Designing a nanobody against a Devosia immunity protein

The starting design is a nanobody of 124 residues that sits on a largely acidic patch of its target, an Immunity MXAN-0049 protein domain-containing protein from unclassified Devosia. Every structure and binding outcome here is computed rather than measured.

Target sequence: MSFYRLGFDHTIQPQWFLSEPTDEAGQAIDPRALTEGQSYIGPRPRKLTVLQQGLELDFSFGPFDMPVVRCRIGDALEELCGPSIERFPVHIAGVPGFEVLNVTSALDCFDYANSVYTLWPEGGDRPEKVGELRMVLELRIDPERVGNAHLFRVDGWPIALIASSFLKEVLEGTATGLTFTPV

Starting binder: QVQLVESGGGLVQAGGSLRLSCAASERTFDLKVMGWFRQAPGKEREFVAAIRRYGGITDYADSVKGRFTISRDNNKNTISLQMNSLKPEDTAVYYCAARTRPALRLTKASADHWGQGTQVTVSS

Structure prediction before any mutation:
């Protein structure tokens, strides 16, 4: 089973640009809380707006690469990924049929031997982060550490959202907006 | 929360061997990196060795390379430090330490959990 990093398809122009979500009370929700590879705790996202008009995508990356999908994409993911996702129905500019997608699984699968990266150094102003990933220029994962997972984030670099080759085949047939980079 | 409990310290003659162990109180608590520090009288606590949970990646201080071997049993959430060819300068309190975030390094500033320490005394 091979694996791919999900990414933003830059060839789709102009594509819409989405706001951060707000809860029922209209309070902003930090999108980074929905990209950490863990269960979301807090008021549920309910609404987004369109900050810049463009082509609507079936799979969008909002601020901080927070996944925002049409509900049918969430339905397609449920069979392979149901235990590893949280689906929050939202309206975008008053229109229903979308979800914020939180992938709640983070796997310790980063391949230090074959990736290109930098680490937080000694002697800087972040001594608690020394030896953690600072930048990843070329991502590789160790498939032996994935098990049977089909959709997950990389522990220590959770901005990386990874799909199995099986899930890639499902998404390529059903969703606009994605690129798949081998990892 | 998790507690780290060291064992295996004691008195040994120079050239001898000793094996330290450290067990986490919760067998399933995810400690991404575990390792050992030591503190000799009148000195700063210094790094000795570390091992990641997965991948078999180890790191050693230069002063112990080739003499000390760190190992880890993930099922028991336990690390061991096999100390061979011991020297009087290895005399110290040895502390188990761990961090909960993925990293290639374990430093005093990055450790999230510490044991109470176990005394190792190497006589000449």
């Amino acid at each position: 089973m091979s694996f791919y990093r999900l990414g933003f398809d830059h060839t789709i122009q102009p594509q819409w640009f989405l706001s951060e979500p707000t809860d029922e009370a209209g309070q902003a929700i930090d999108p980074r809380a929905l990209t950490e590879g863990q269960s979301y705790i807090g008021p549920r996202p309910r609404k987004l707006t369109v900050l810049q008009q463009g082509l609507e995508l079936d799979f969008s990356f909002g601020p901080f690469d927070m996944p925002v999908v049409r509900c049918r994409i969430g339905d397609a993911l449920e069979e392979l990924c149901g235990p590893s996702i949280e689906r929050f129905p939202v309206h975008i500019a008053g229109v229903p049929g979308f979800e914020v997608l939180n992938v709640t699984s983070a796997l310790d699968c980063f391949d230090y031997a074959n990736s290109v990266y930098t680490l937080w150094p000694e002697g800087g102003d972040r001594p608690e982060k020394v030896g953690e990933l600072r930048m990843v220029l070329e991502l590789r994962i160790d498939p032996e550490r994935v098990g049977n997972a089909h959709l997950f984030r990389v522990d220590g670099w959770p901005i990386a959202l990874i799909a199995s080759s099986f899930l890639k085949e499902v998404l390529e047939g059903t969703a606009t907006g994605l690129t798949f980079t081998p990892v | 929360q998790v507690q780290l409990v060291e064992s295996g310290g004691g008195l040994v003659q120079a050239g001898g061997s000793l094996r330290l162990s450290c067990a986490a109180s919760e067998r399933t608590f995810d400690l991404k990196v575990m390792g050992w520090f030591r503190q000799a009288p009148g000195k700063e606590r210094e790094f000795v060795a570390a091992i990641r949970r997965y991948g078999g990646i180890t790191d050693y201080a230069d002063s112990v390379k080739g003499r000390f071997t760190i190992s880890r049993d993930n099922n028991k959430n336990t690390i061991s430090l096999q100390m061979n060819s011991l020297k009087p300068e290895d005399t110290a309190v040895y502390y188990c330490a761990a961090r909960t975030r993925p990293a290639l390094r374990l430093t005093k500033a990055s450790a999230d959990h510490w044991g109470q320490g176990t005394q190792v005394t190497v006589s000449s």

CDR3 supplies most of the interface. Its R99 and R101 form salt bridges with target E132, and its R105 with target E122, while its L104 lies against target Y112, Y117 and L119. From CDR1, K32 pairs with target D155, and from CDR2, R52 pairs with target D108. Each trial alters the parent sequence, meaning the best design so far.

Trial 1 combines Y54D in CDR2 with A109R in CDR3. The tyrosine rests on target R145 and the alanine on target P127. When Y54D/A109R is applied, contact with the target should weaken greatly. No reliable bound arrangement emerges, and the two effects cannot be separated.

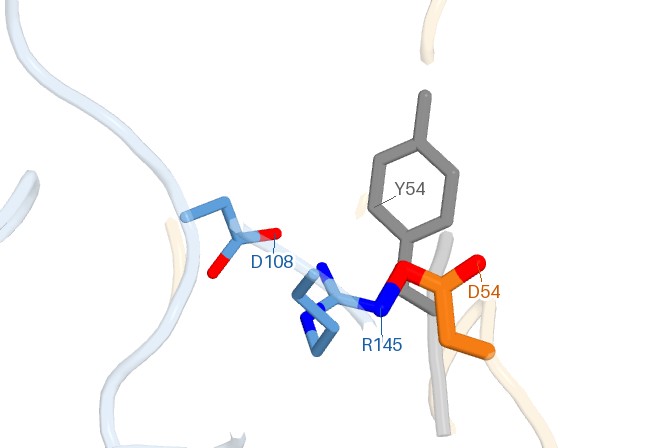
Y54D near target D108 and R145, with the old side chain gray, the new one orange and target residues blue. Dashes in these pictures mark polar contacts in a single prediction; the text goes by what most predictions agree on, which may be fewer bonds.

Trial 2 replaces a CDR3 serine that lies against target E128. Introduce S110L and what you get is a large decline in predicted binding. The binder has no dependable placement, perhaps because this spot needs serine's particular size or hydroxyl.

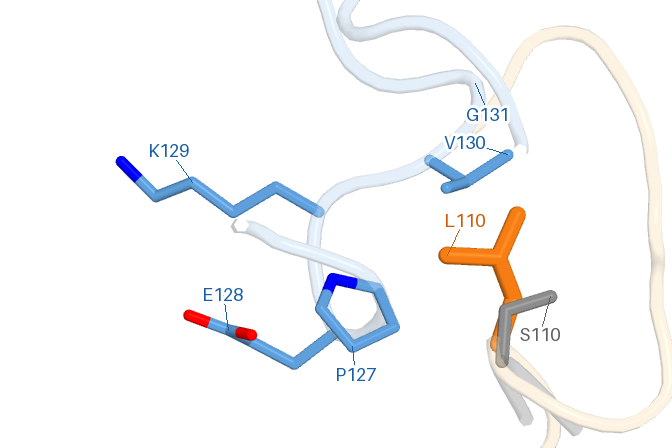
S110L beside target residues P127 to G131.

Trial 3 is R52F/R105Q. Binder R52 pairs with target D108 and touches Y112, while binder R105 pairs with target E122 and touches V130 and G131. With R52F/R105Q on the binder, predicted binding is up, and this becomes the parent sequence. F52 makes no steady contact, while Q105 hydrogen-bonds to target E122 and still touches V130. Binder R53 takes over target D108 and Y112 and bonds to the F110 backbone, which may outweigh lost contacts such as binder Y54 with target R145 and binder L104 with target Y117.

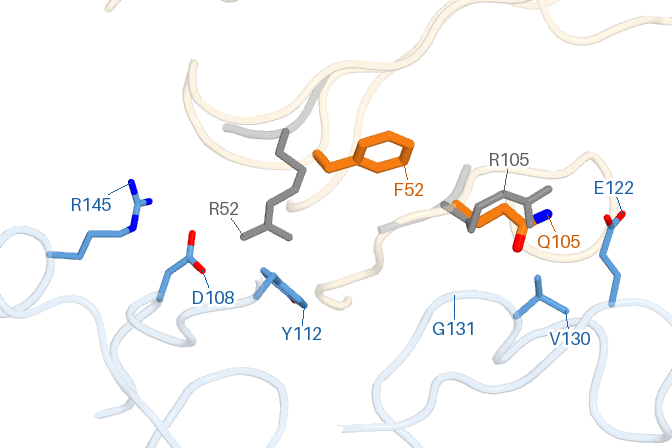
R52F/R105Q with target D108, Y112, E122 and V130.

Trial 4 is R99F/S110T. Binder R99 pairs with target E132 and hydrogen-bonds to the backbone of E128 and V130, while binder S110 touches target E128. For this variant, the interface is predicted to bind far worse. No trustworthy complex results. Phenylalanine cannot make arginine's polar bonds, though the threonine may also contribute.

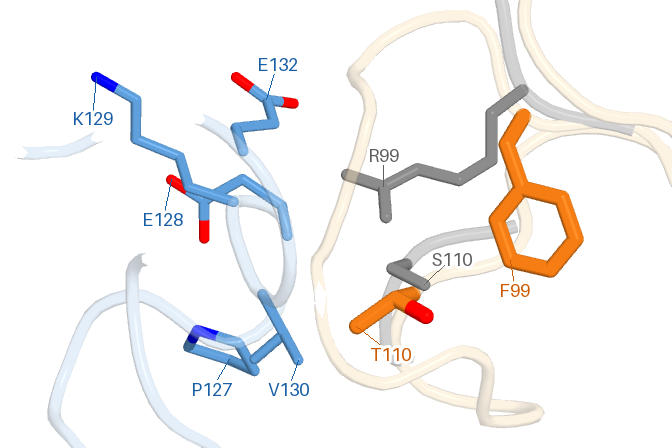
R99F/S110T laid onto the parent's pose, near target E128, V130 and E132.

Trial 5, A109G, removes the methyl group of the alanine resting on target P127. When it is applied, binding should persist about unchanged, so the parent sequence stays. Glycine only grazes target P127 and E128, suggesting that the methyl adds little.

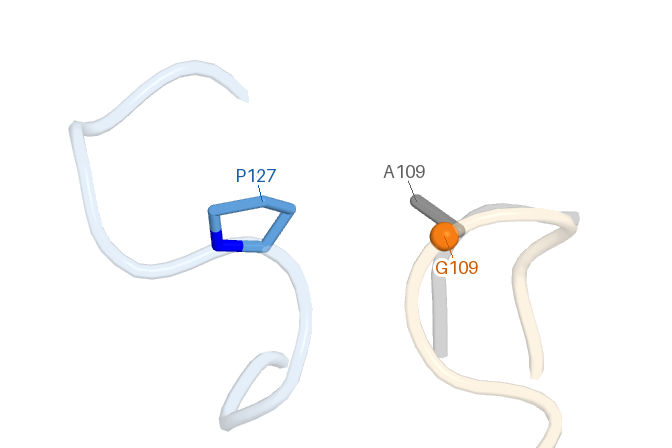
A109G beside target P127.

Trial 6 removes the side chain of the serine next to target E128. Introduce S110G and predicted binding declines steeply. Glycine just brushes target P127 and E128, and binder T107 loses its packing against target E122. These small shifts hardly explain so large a loss, but with both larger and smaller residues faring badly, serine itself appears to matter.

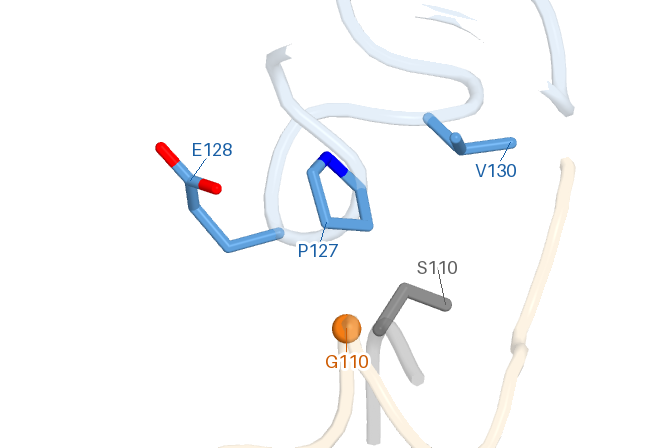
S110G with target P127, E128 and V130.

Trial 7 is R53H in CDR2. The arginine pairs with target D108, bonds to the F110 backbone, and lies against Y112 and the similarly charged R145. R53H on the binder leaves predicted binding roughly flat, and it is not kept. Histidine hydrogen-bonds to target D108 and R145, binder K32 gains a salt bridge to D108, and binder Y54 meets target Y112. One polar network seems to substitute for another.

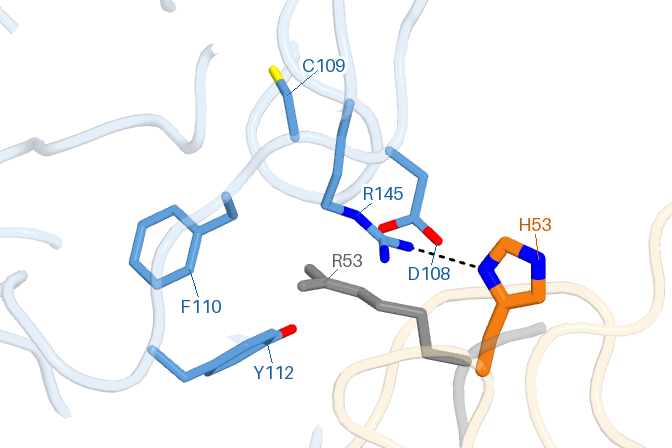
R53H among target D108, F110, Y112 and R145.

Trial 8, R53L/L104D, changes that same arginine and the CDR3 leucine, which touches target Y112 and L119 and shares a backbone hydrogen bond with G131. For this variant, the interface is expected to bind far worse. Its geometry is uncertain. Losing the arginine's polar bonds, placing a charge on a hydrophobic patch, or both could be responsible.

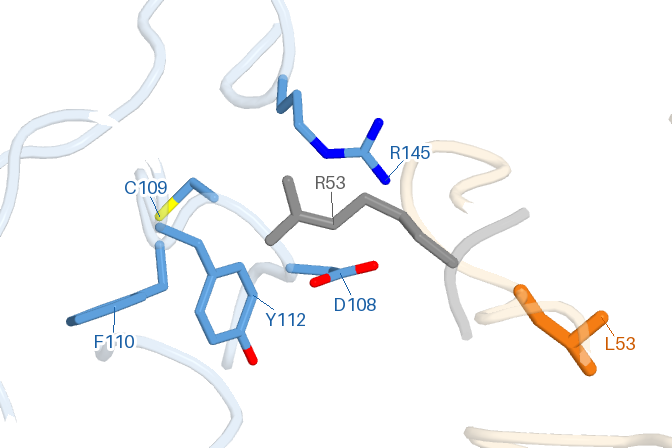
R53L laid onto the parent's pose, near target D108, F110 and Y112.

Trial 9, Q105R, restores arginine where glutamine touches target E122 and V130. When it is applied, binding should stay about the same, and the parent keeps Q105. The salt bridge to target E122 returns, so either polar partner seems adequate. This variant differs from the start only by R52F, which points to that replacement as the source of the gain in trial 3.

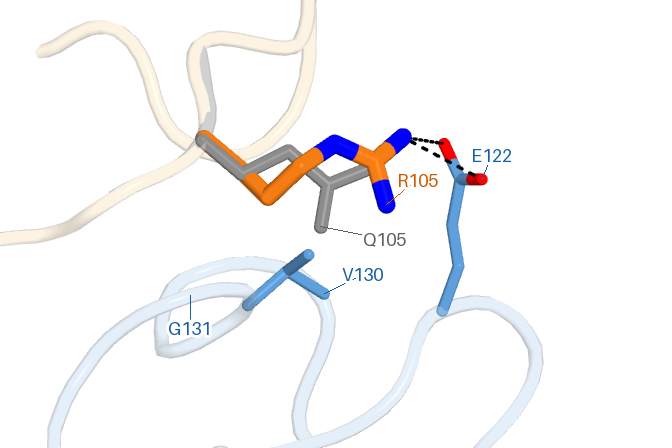
Q105R with target E122, V130 and G131.

Trial 10 replaces both CDR3 arginines that pair with target E132. Introduce R99Y/R101V and you get a large predicted decline in binding. The binder cannot be placed with confidence, plausibly because E132 loses its positive partners and the nearby target backbone loses its bonds to R99. Neither replacement is tested alone.

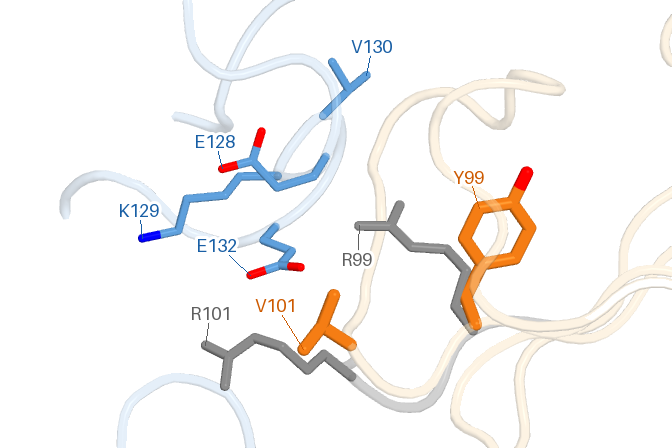
R99Y/R101V laid onto the parent's pose, near target E128, V130 and E132.

Trial 11 is Y54K, at a CDR2 tyrosine that now has no steady contact. With Y54K on the binder, computed binding is up, giving a new parent sequence. Lysine only skims target R145, and binder Q105 and T107 lose packing against target E122, so the contacts do not explain the gain. Extra positive charge may suit the generally acidic surface.

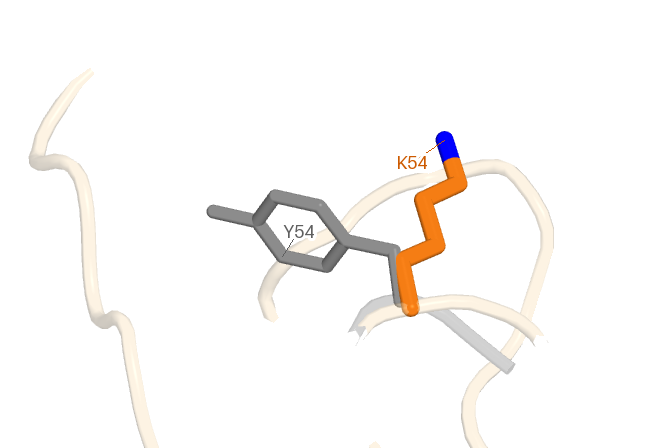
Y54K, with no target residue close enough to be drawn.

Trial 12, R53W, returns to the arginine that engages target D108, F110, Y112 and R145. For this variant, the modelled interface binds worse. Tryptophan hydrogen-bonds to target D108 and touches Y112, but lacks the salt bridge and backbone bond. Binder K54 now pairs with target D108 and meets Y112, while approaching positive R145. Since histidine is tolerated, the larger ring may fit this polar site less well.

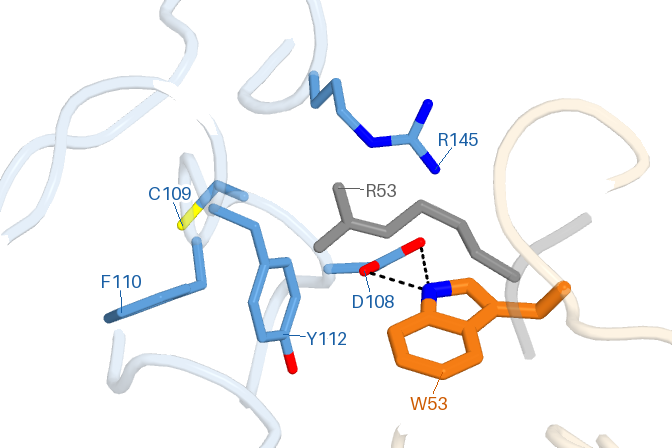
R53W among target D108, F110, Y112 and R145.

Trial 13, P102S, replaces a CDR3 proline nestled against target D155 and G156. When it is applied, contact with the target should weaken sharply. No convincing bound structure appears. Proline probably supplies both a snug surface and a backbone restraint that positions its neighbours.

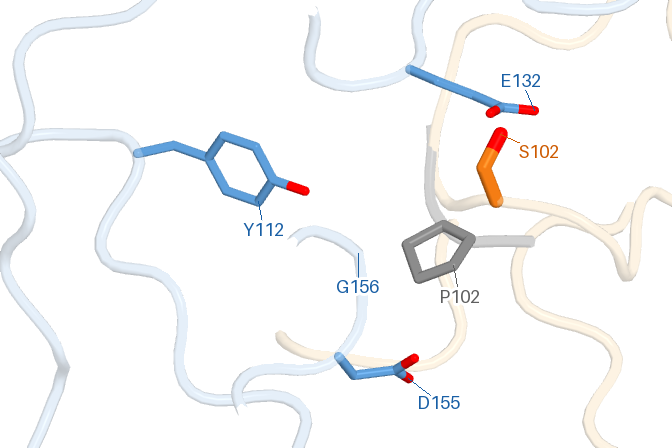
P102S laid onto the parent's pose, near target D155 and G156.

Trial 14 replaces the CDR1 lysine that pairs with target D155. Introduce K32L and the result is a large drop in expected binding. The binder's placement becomes unreliable, likely because leucine offers the aspartate neither a charge nor a hydrogen bond.

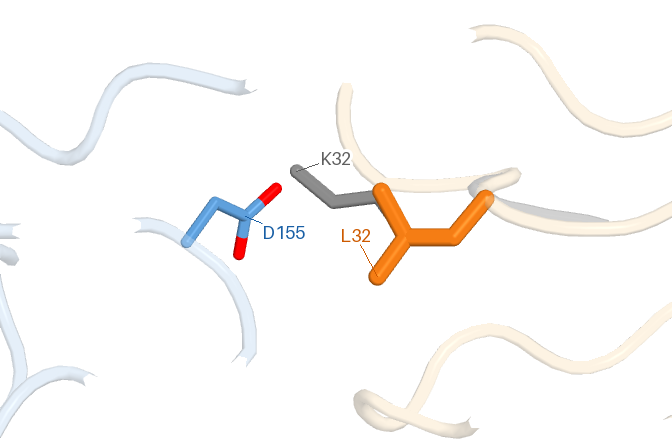
K32L laid onto the parent's pose, beside target D155.

Trial 15 is T107I/A109V in CDR3. The threonine lightly contacts target E122, P127 and V130, and the alanine rests on P127. With both on the binder, predicted binding is far down against the parent sequence. No clear arrangement is found. Added bulk may crowd the target loop, though either replacement could be the cause.

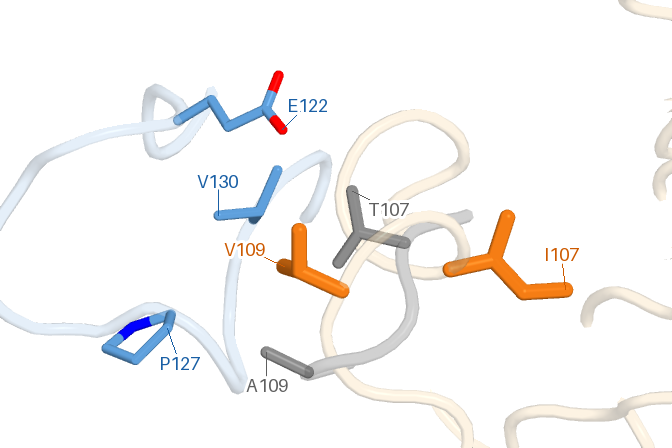
T107I/A109V laid onto the parent's pose, near target E122, P127 and V130.

Trial 16, G56D, changes a CDR2 glycine with no lasting target contact. For this variant, the interface is predicted to bind better, and the replacement is kept. D56 forms a salt bridge with target R145, while binder R53 trades packing against target D108 for a bond to its backbone, keeping the salt bridge. The new acid may also ease repulsion between binder R53 and target R145.

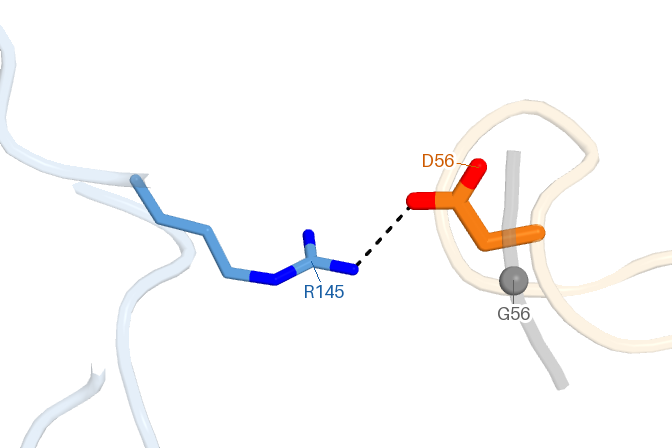
G56D beside target R145.

The best design overall carries R52F/Y54K/G56D/R105Q. It is predicted to bind far better than the start, with a confidently modelled interface.

Final binder: QVQLVESGGGLVQAGGSLRLSCAASERTFDLKVMGWFRQAPGKEREFVAAIFRKGDITDYADSVKGRFTISRDNNKNTISLQMNSLKPEDTAVYYCAARTRPALQLTKASADHWGQGTQVTVSS

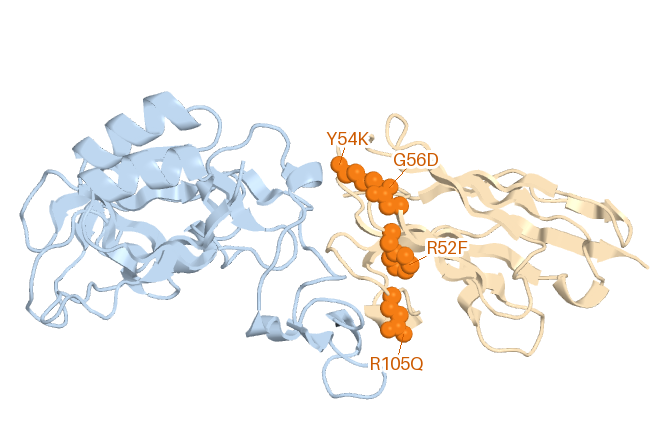
The final complex, with the target pale blue, the binder pale orange and side chains that differ from the start as orange spheres.

The predictions favor a binder that meets this target's acids with positive side chains: K32 for target D155, R53 for target D108, and R99 and R101 for target E132. Target R145 calls for the reverse, an aspartate at binder position 56. In CDR2 they also favor phenylalanine at 52 and lysine at 54, despite little direct contact, and accept histidine at 53 but disfavor tryptophan. In CDR3 they favor proline at 102, serine at 110, glutamine or arginine at 105, and alanine or glycine at 109.

The clearest things to avoid are replacing binder K32, P102 or S110. Paired replacements also argue, less directly, against removing the arginines at 99 and 101, putting an acid in place of hydrophobic L104, or adding bulk at 107 and 109.